Side-chain changes in a minibinder designed against Nob1

The target was the endoribonuclease Nob1.

Target sequence: MYVLDASAFINEYHTTEQQATVPMVREELEDESAYRYDAMEGSGMHIHIPDEETVERIERAARETGDLETLSETDIRLVAVAFELDGRLVTDDYAMQNVAEKLEVAVELIAREGISEQRNWLFQCAGCGREFDENHDRCPICGSDLTRKNPSSA

Starting binder sequence: SEKLKKAKEKLEELAKKYDIDLSEYYELMDPNDLKALEQLLKIMERFDKKMEKAAGDPEGEKKALKRFERSLEEFYIFLMYYYKRRLRRRRQ

Binding was never measured, and every structure and outcome described here is a computed prediction.

The first design combined D19E and R85E, both in binder loops. D19 had no stable contact with the target, whereas R85 formed a salt bridge with target E41. The pair ranked far worse than the starting binder, which remained the running best. The variant could not be placed reliably on the target. Putting a negative charge near target E41 may have turned attraction into repulsion, although neither change was tested alone.

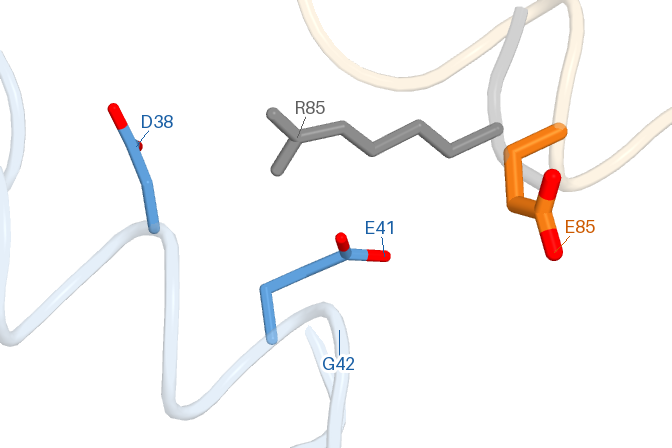
R85E is shown near target D38, E41 and G42, with the old side chain in gray, the new one in orange and target residues in blue. These views use one predicted model apiece and draw its polar contacts as dashes; only those that persist from model to model count as bonds in the text.

Design 2 carried K42E in helix 3 and Y81F in helix 4. K42 had formed a salt bridge with target D51, while Y81 lay against target R26 and E27 and hydrogen-bonded to the latter. This design was predicted to bind more tightly and became the running best. F81 kept both neighbors without the hydrogen bond, and E42 made no lasting contact. The binder also shifted, bringing its Q39 to the backbone of target I47 and its R46 against target D51. The new seating may explain the gain, which could not be assigned to either change.

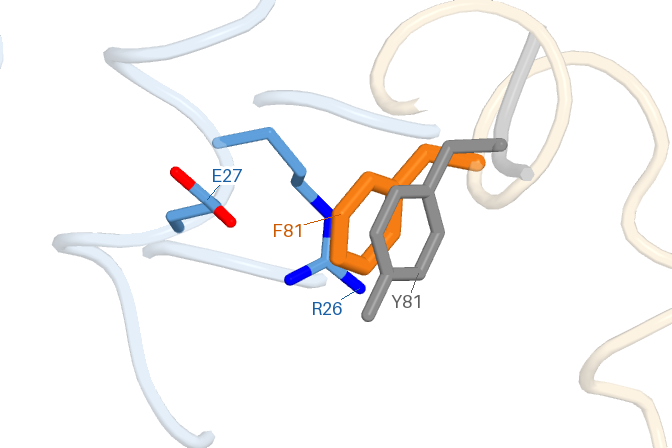
Y81F is shown beside target R26 and E27.

With both changes carried forward, design 3 introduced Q39L in helix 3, replacing the glutamine that hydrogen-bonded to the backbone of target I47. The change was predicted to be helpful and was kept. L39 rested against target I49, suggesting that covering this hydrophobic side chain was worth more than the polar contact it displaced.

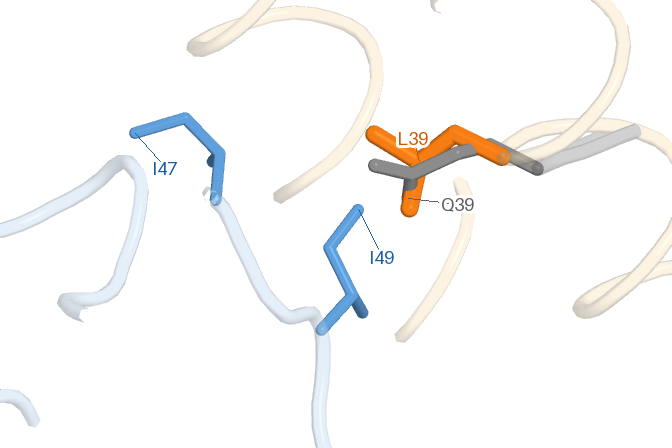
Q39L is shown with target I47 and I49.

Design 4 made the change E74R in helix 4, where the glutamate touched target P23, M24 and I49 and formed a salt bridge with target R77. It ranked far worse than the running best and was discarded. No dependable bound arrangement emerged. A longer, positively charged side chain probably fitted poorly in this site, where it would also face the positive charge of target R77.

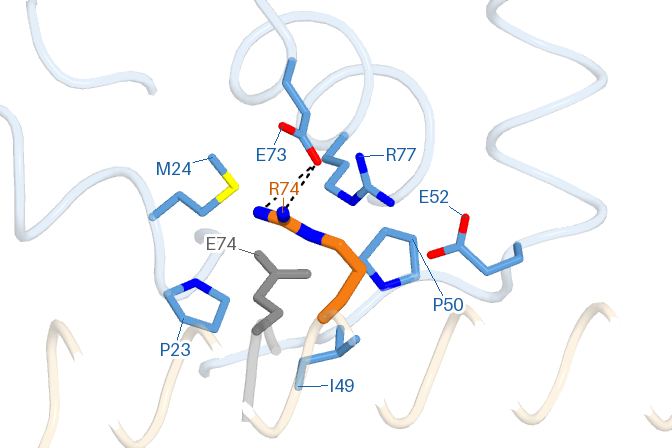
E74R is shown among target residues including P23, M24, I49 and R77.

In design 5, F78E and F81K replaced two aromatic residues of helix 4. F78 had contacted target P23 and I47, and F81 had lain along target R26 and E27. Predicted binding was much weaker, and both phenylalanines were retained. In the variant's shifted position, K81 formed a salt bridge with target E27, but E78 sat against target P23 and M24, close to the like charge of that same E27. Lost aromatic surface and charge repulsion were plausible causes, though the two changes were not separated.

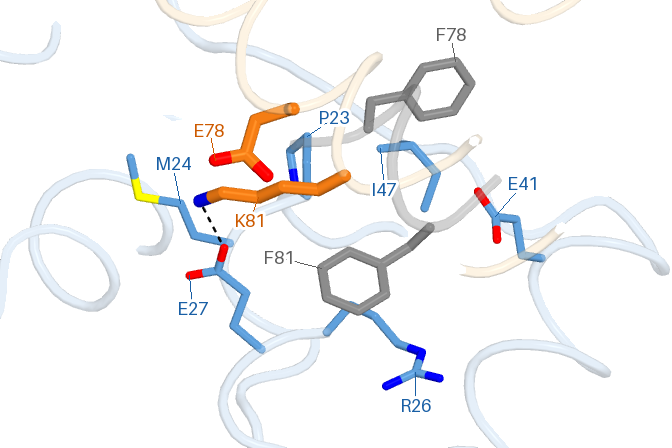
F78E and F81K are shown with target P23, M24, R26, E27, E41 and I47.

Design 6 tested S71R, at a helix 4 serine that only grazed target I49, P50 and E52. The change was predicted to be very harmful, so the serine stayed. The modelled complex was too uncertain for new contacts to be read. One possibility is that the serine lay close enough to the target to leave no room for a much larger side chain.

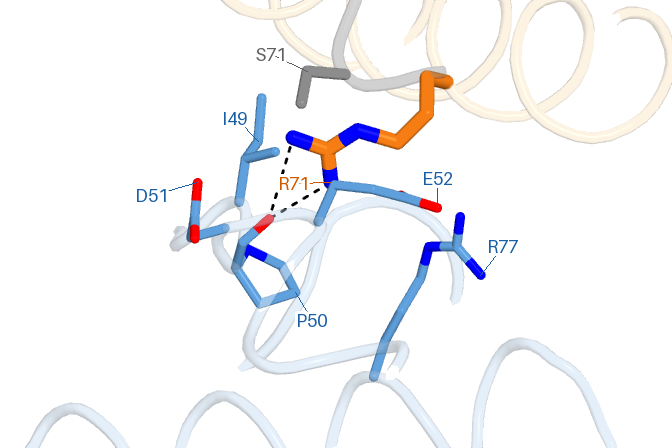
S71R is shown near target I49, P50, D51, E52 and R77.

In design 7, R46S shortened a helix 3 side chain that hydrogen-bonded to the backbone of target I49 and leaned on target D51. This variant was predicted to bind much more weakly and was not kept. S46 hydrogen-bonded to target D51, but the backbone bond was gone, and binder L39 lost its contact with target I49. The reach of arginine thus seemed to help hold this part of helix 3 in place.

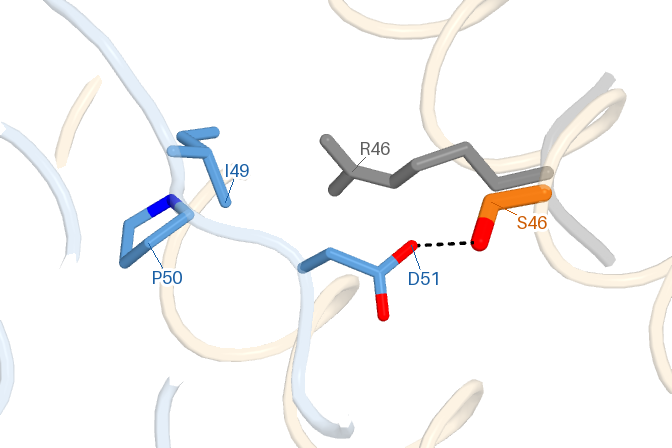
R46S is shown with target I49, P50 and D51.

Design 8 returned to binder position 74 with E74W, replacing the glutamate that paired with target R77 and touched target P23, M24 and I49. It ranked worse, leaving the running best unchanged. The tryptophan touched all four residues and also reached target E73 and T74, but the salt bridge disappeared and binder I77 lost contact with target E27. The large ring may have disturbed the neighboring fit by more than its extra contacts could repay.

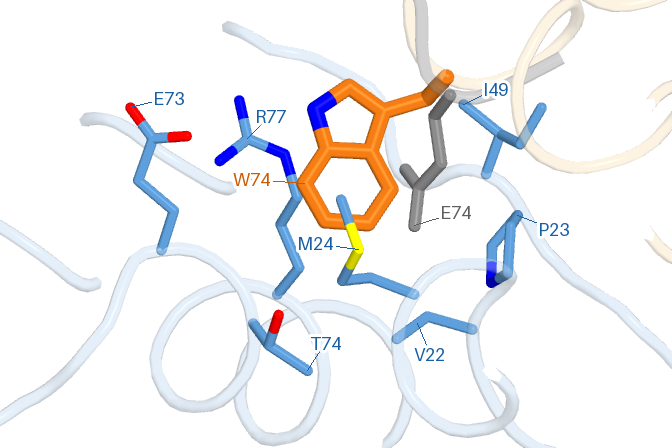
E74W is shown among target residues including P23, M24, I49, E73, T74 and R77.

Design 9 introduced Y82R in helix 4, where the tyrosine rested against target E41. It was predicted to bind better and became the running best, which now held Q39L, K42E, Y81F and Y82R. The arginine preserved the contact with target E41 and added a salt bridge to it. A long, positively charged side chain probably suited this acidic partner better than a neutral ring.

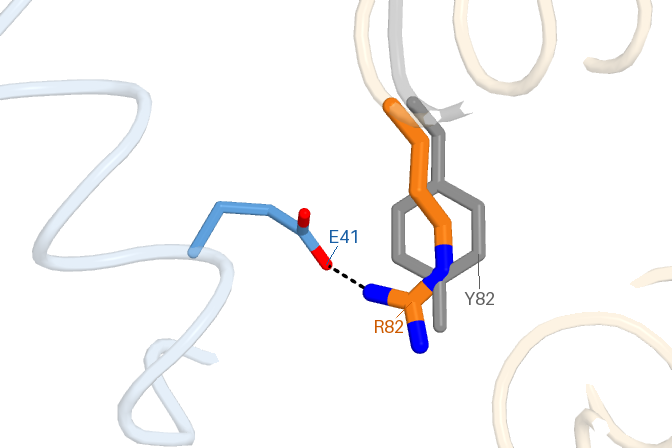
Y82R is shown beside target E41.

The change in design 10 was R90Q, at a loop residue with no persistent target contact. The ranking was essentially unchanged, and the change was not adopted. Q90 likewise stayed clear of the target, which probably explains the indifference. Elsewhere, binder R85 gained salt bridges to target D38 and E41 while binder K35 lost its bridge to target E41, with no evident net benefit.

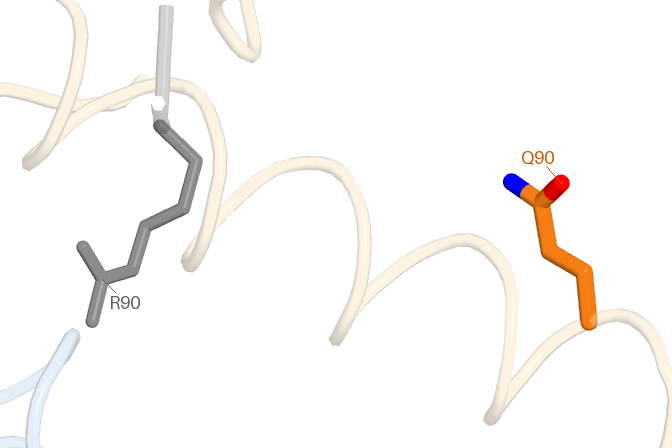
R90Q is shown with the old binder laid onto the new pose and no target residue near enough to draw.

Design 11 made the charge-preserving change R46K, at the arginine that contacted target D51 and the backbone of target I49. Binding was predicted to be weaker, and arginine was retained. The lysine only brushed target H48, I49, D51 and E84, and binder F75 came away from target I49. Positive charge alone appeared insufficient here; the broad guanidinium group of arginine, with its several hydrogen-bond donors, may be needed to engage the backbone.

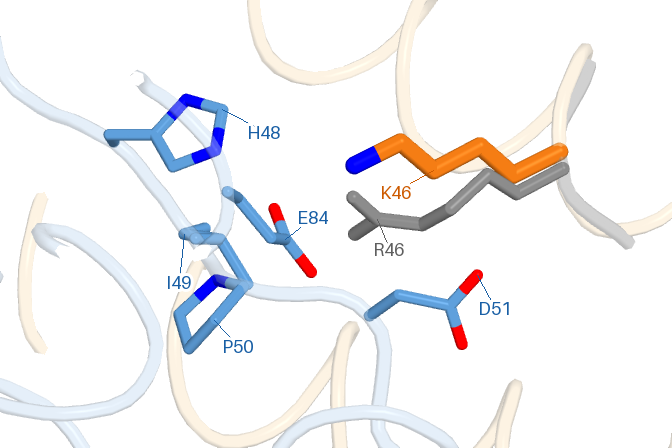
R46K is shown with target H48, I49, P50, D51 and E84.

In design 12, E74Q removed the charge from a residue that, in the running best, touched target M24 and I49 and formed a salt bridge with target R77. The change was predicted to be harmless but offered no gain, so E74 stayed. Q74 kept the same neighbors without the salt bridge, while binder R70 traded its bridge to target E73 for one to target E56. Since glutamine closely matches glutamate in shape, fit seemed to matter more here than negative charge.

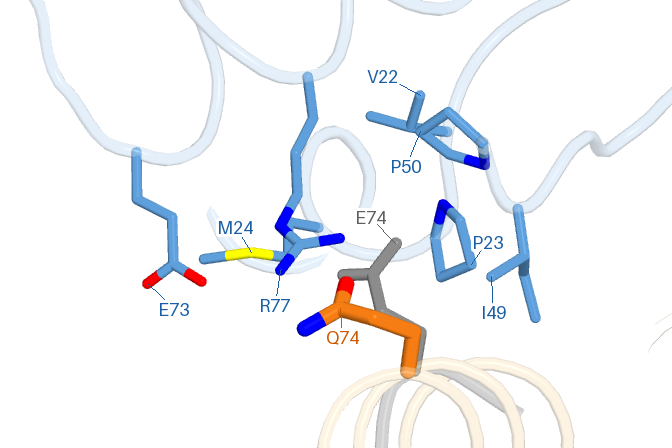
E74Q is shown among target residues including M24, I49, E73 and R77.

Design 13 carried L87F, in the loop after helix 4, where the leucine contacted target E27. It ranked about level with the running best and was not taken forward. The phenylalanine made only glancing contact with target E27, and binder R82 no longer lay closely against target E41. These small losses apparently cost little, and the larger ring found nothing new to cover.

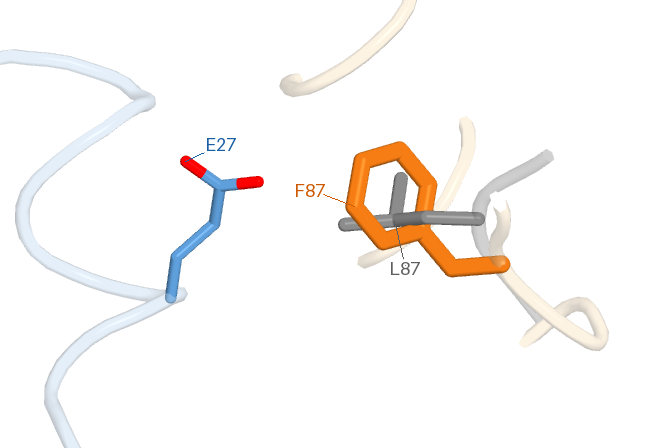
L87F is shown beside target E27.

Design 14 placed an aromatic ring in helix 3 through R46Y, again replacing the arginine that reached target D51 and the backbone of target I49. The result was predicted to bind far worse and was set aside. Y46 touched target D51 and hydrogen-bonded to target E53, but did not reproduce the backbone bond. Binder K50 also lost its salt bridge to target D51, and binder F75 lost contact with target I49. As with serine and lysine, replacing the arginine seemed to loosen the surrounding interface.

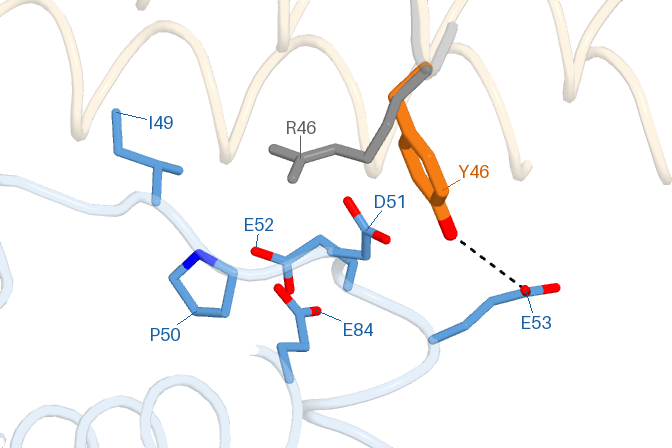
R46Y is shown among target residues including I49, D51 and E53.

Design 15 combined R46I and S71I. R46 had engaged target D51 and the backbone of target I49, while S71 lightly touched target I49, P50 and E52. Together the changes ranked far worse, and neither was kept. The prediction gave no trustworthy placement, so contacts could not explain the result. Isoleucine's side chain cannot donate a hydrogen bond, and the other replacements of R46 suggested that losing the arginine could have sufficed; the effect of S71I itself remained unknown.

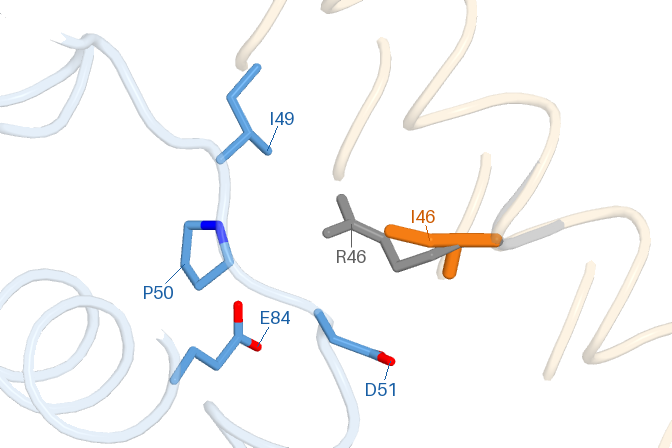
R46I is shown near target I49, P50, D51 and E84, with the variant laid onto the earlier design's pose.

In design 16, I77F in helix 4 accompanied L87A in the following loop. I77 had sat against target P23 and E27, and L87 against target E27. The pair was predicted to bind more weakly, and the running best stood. Neither new residue held a stable target contact, and binder E74 and R82 lost close contact with target M24 and E41, respectively. The phenylalanine may have been unable to fit where isoleucine did, and alanine was probably too short to reach, but their separate effects were unresolved.

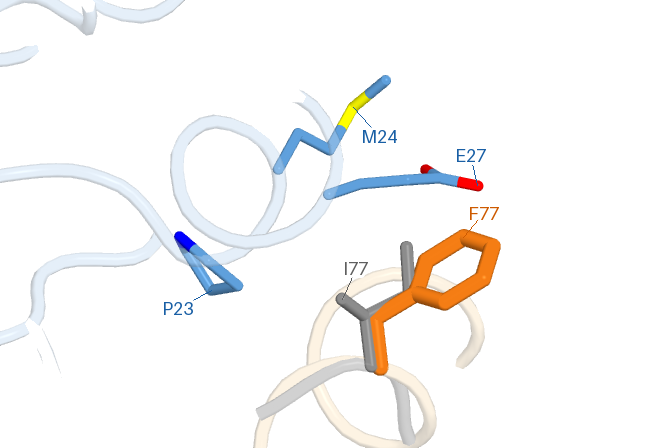
I77F is shown with target P23, M24 and E27.

Design 17 tested E74Y, at the glutamate that adjoined target M24 and I49 and paired with target R77. This change was predicted to be harmful and was dropped. Y74 kept those neighbors and hydrogen-bonded to target E73 and R77, while binder R70 ceased to rest against target R77. Because glutamine had been tolerated without a salt bridge, the bulk of the ring was the likelier cause, as with tryptophan.

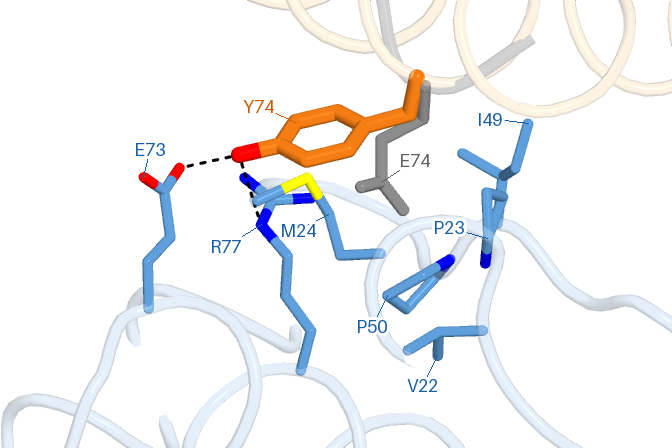
E74Y is shown among target residues including M24, I49, E73 and R77.

The best design overall was design 9, which carried Q39L, K42E, Y81F and Y82R. It ranked far better than the starting binder, and its interface was predicted with confidence.

Final binder sequence: SEKLKKAKEKLEELAKKYDIDLSEYYELMDPNDLKALELLLEIMERFDKKMEKAAGDPEGEKKALKRFERSLEEFYIFLMFRYKRRLRRRRQ

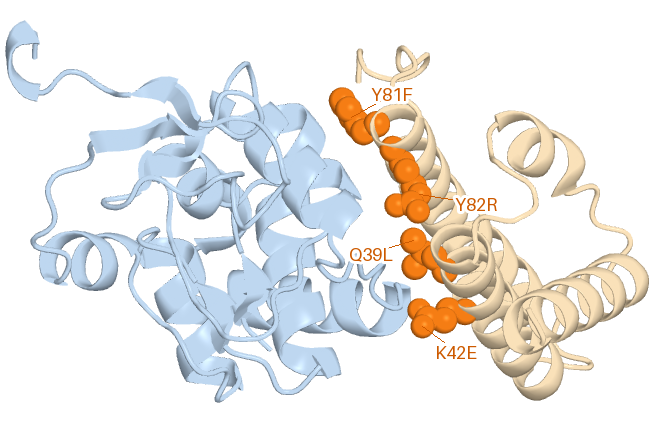
The whole final complex is shown with the target in pale blue, the binder in pale orange and the side chains that differ from the start as orange spheres.

Taken together, the predictions favored a binder whose helices 3 and 4 covered the target's hydrophobic residues and met the surrounding acidic ones with positive charge. Binder L39 and F75 covered target I49, binder I77 and F78 met target P23, and binder F81 lay along target R26 and E27. Arginine was preferred at binder position 46, where it reached the backbone of target I49, and at position 82, opposite target E41. Binder K35, K50, R67 and R70 supplied further salt bridges but were never varied, and E42 and F81 were favored as a pair.

At binder position 74, the predictions favored a medium-sized polar side chain, either glutamate or glutamine, over an aromatic ring or arginine. They also argued against replacing R46, even with lysine, and against putting arginine in place of the small S71. On the less direct evidence of paired changes, they disfavored charged replacements for F78 and F81, an acidic residue at binder position 85, and giving up the contacts of I77 and L87.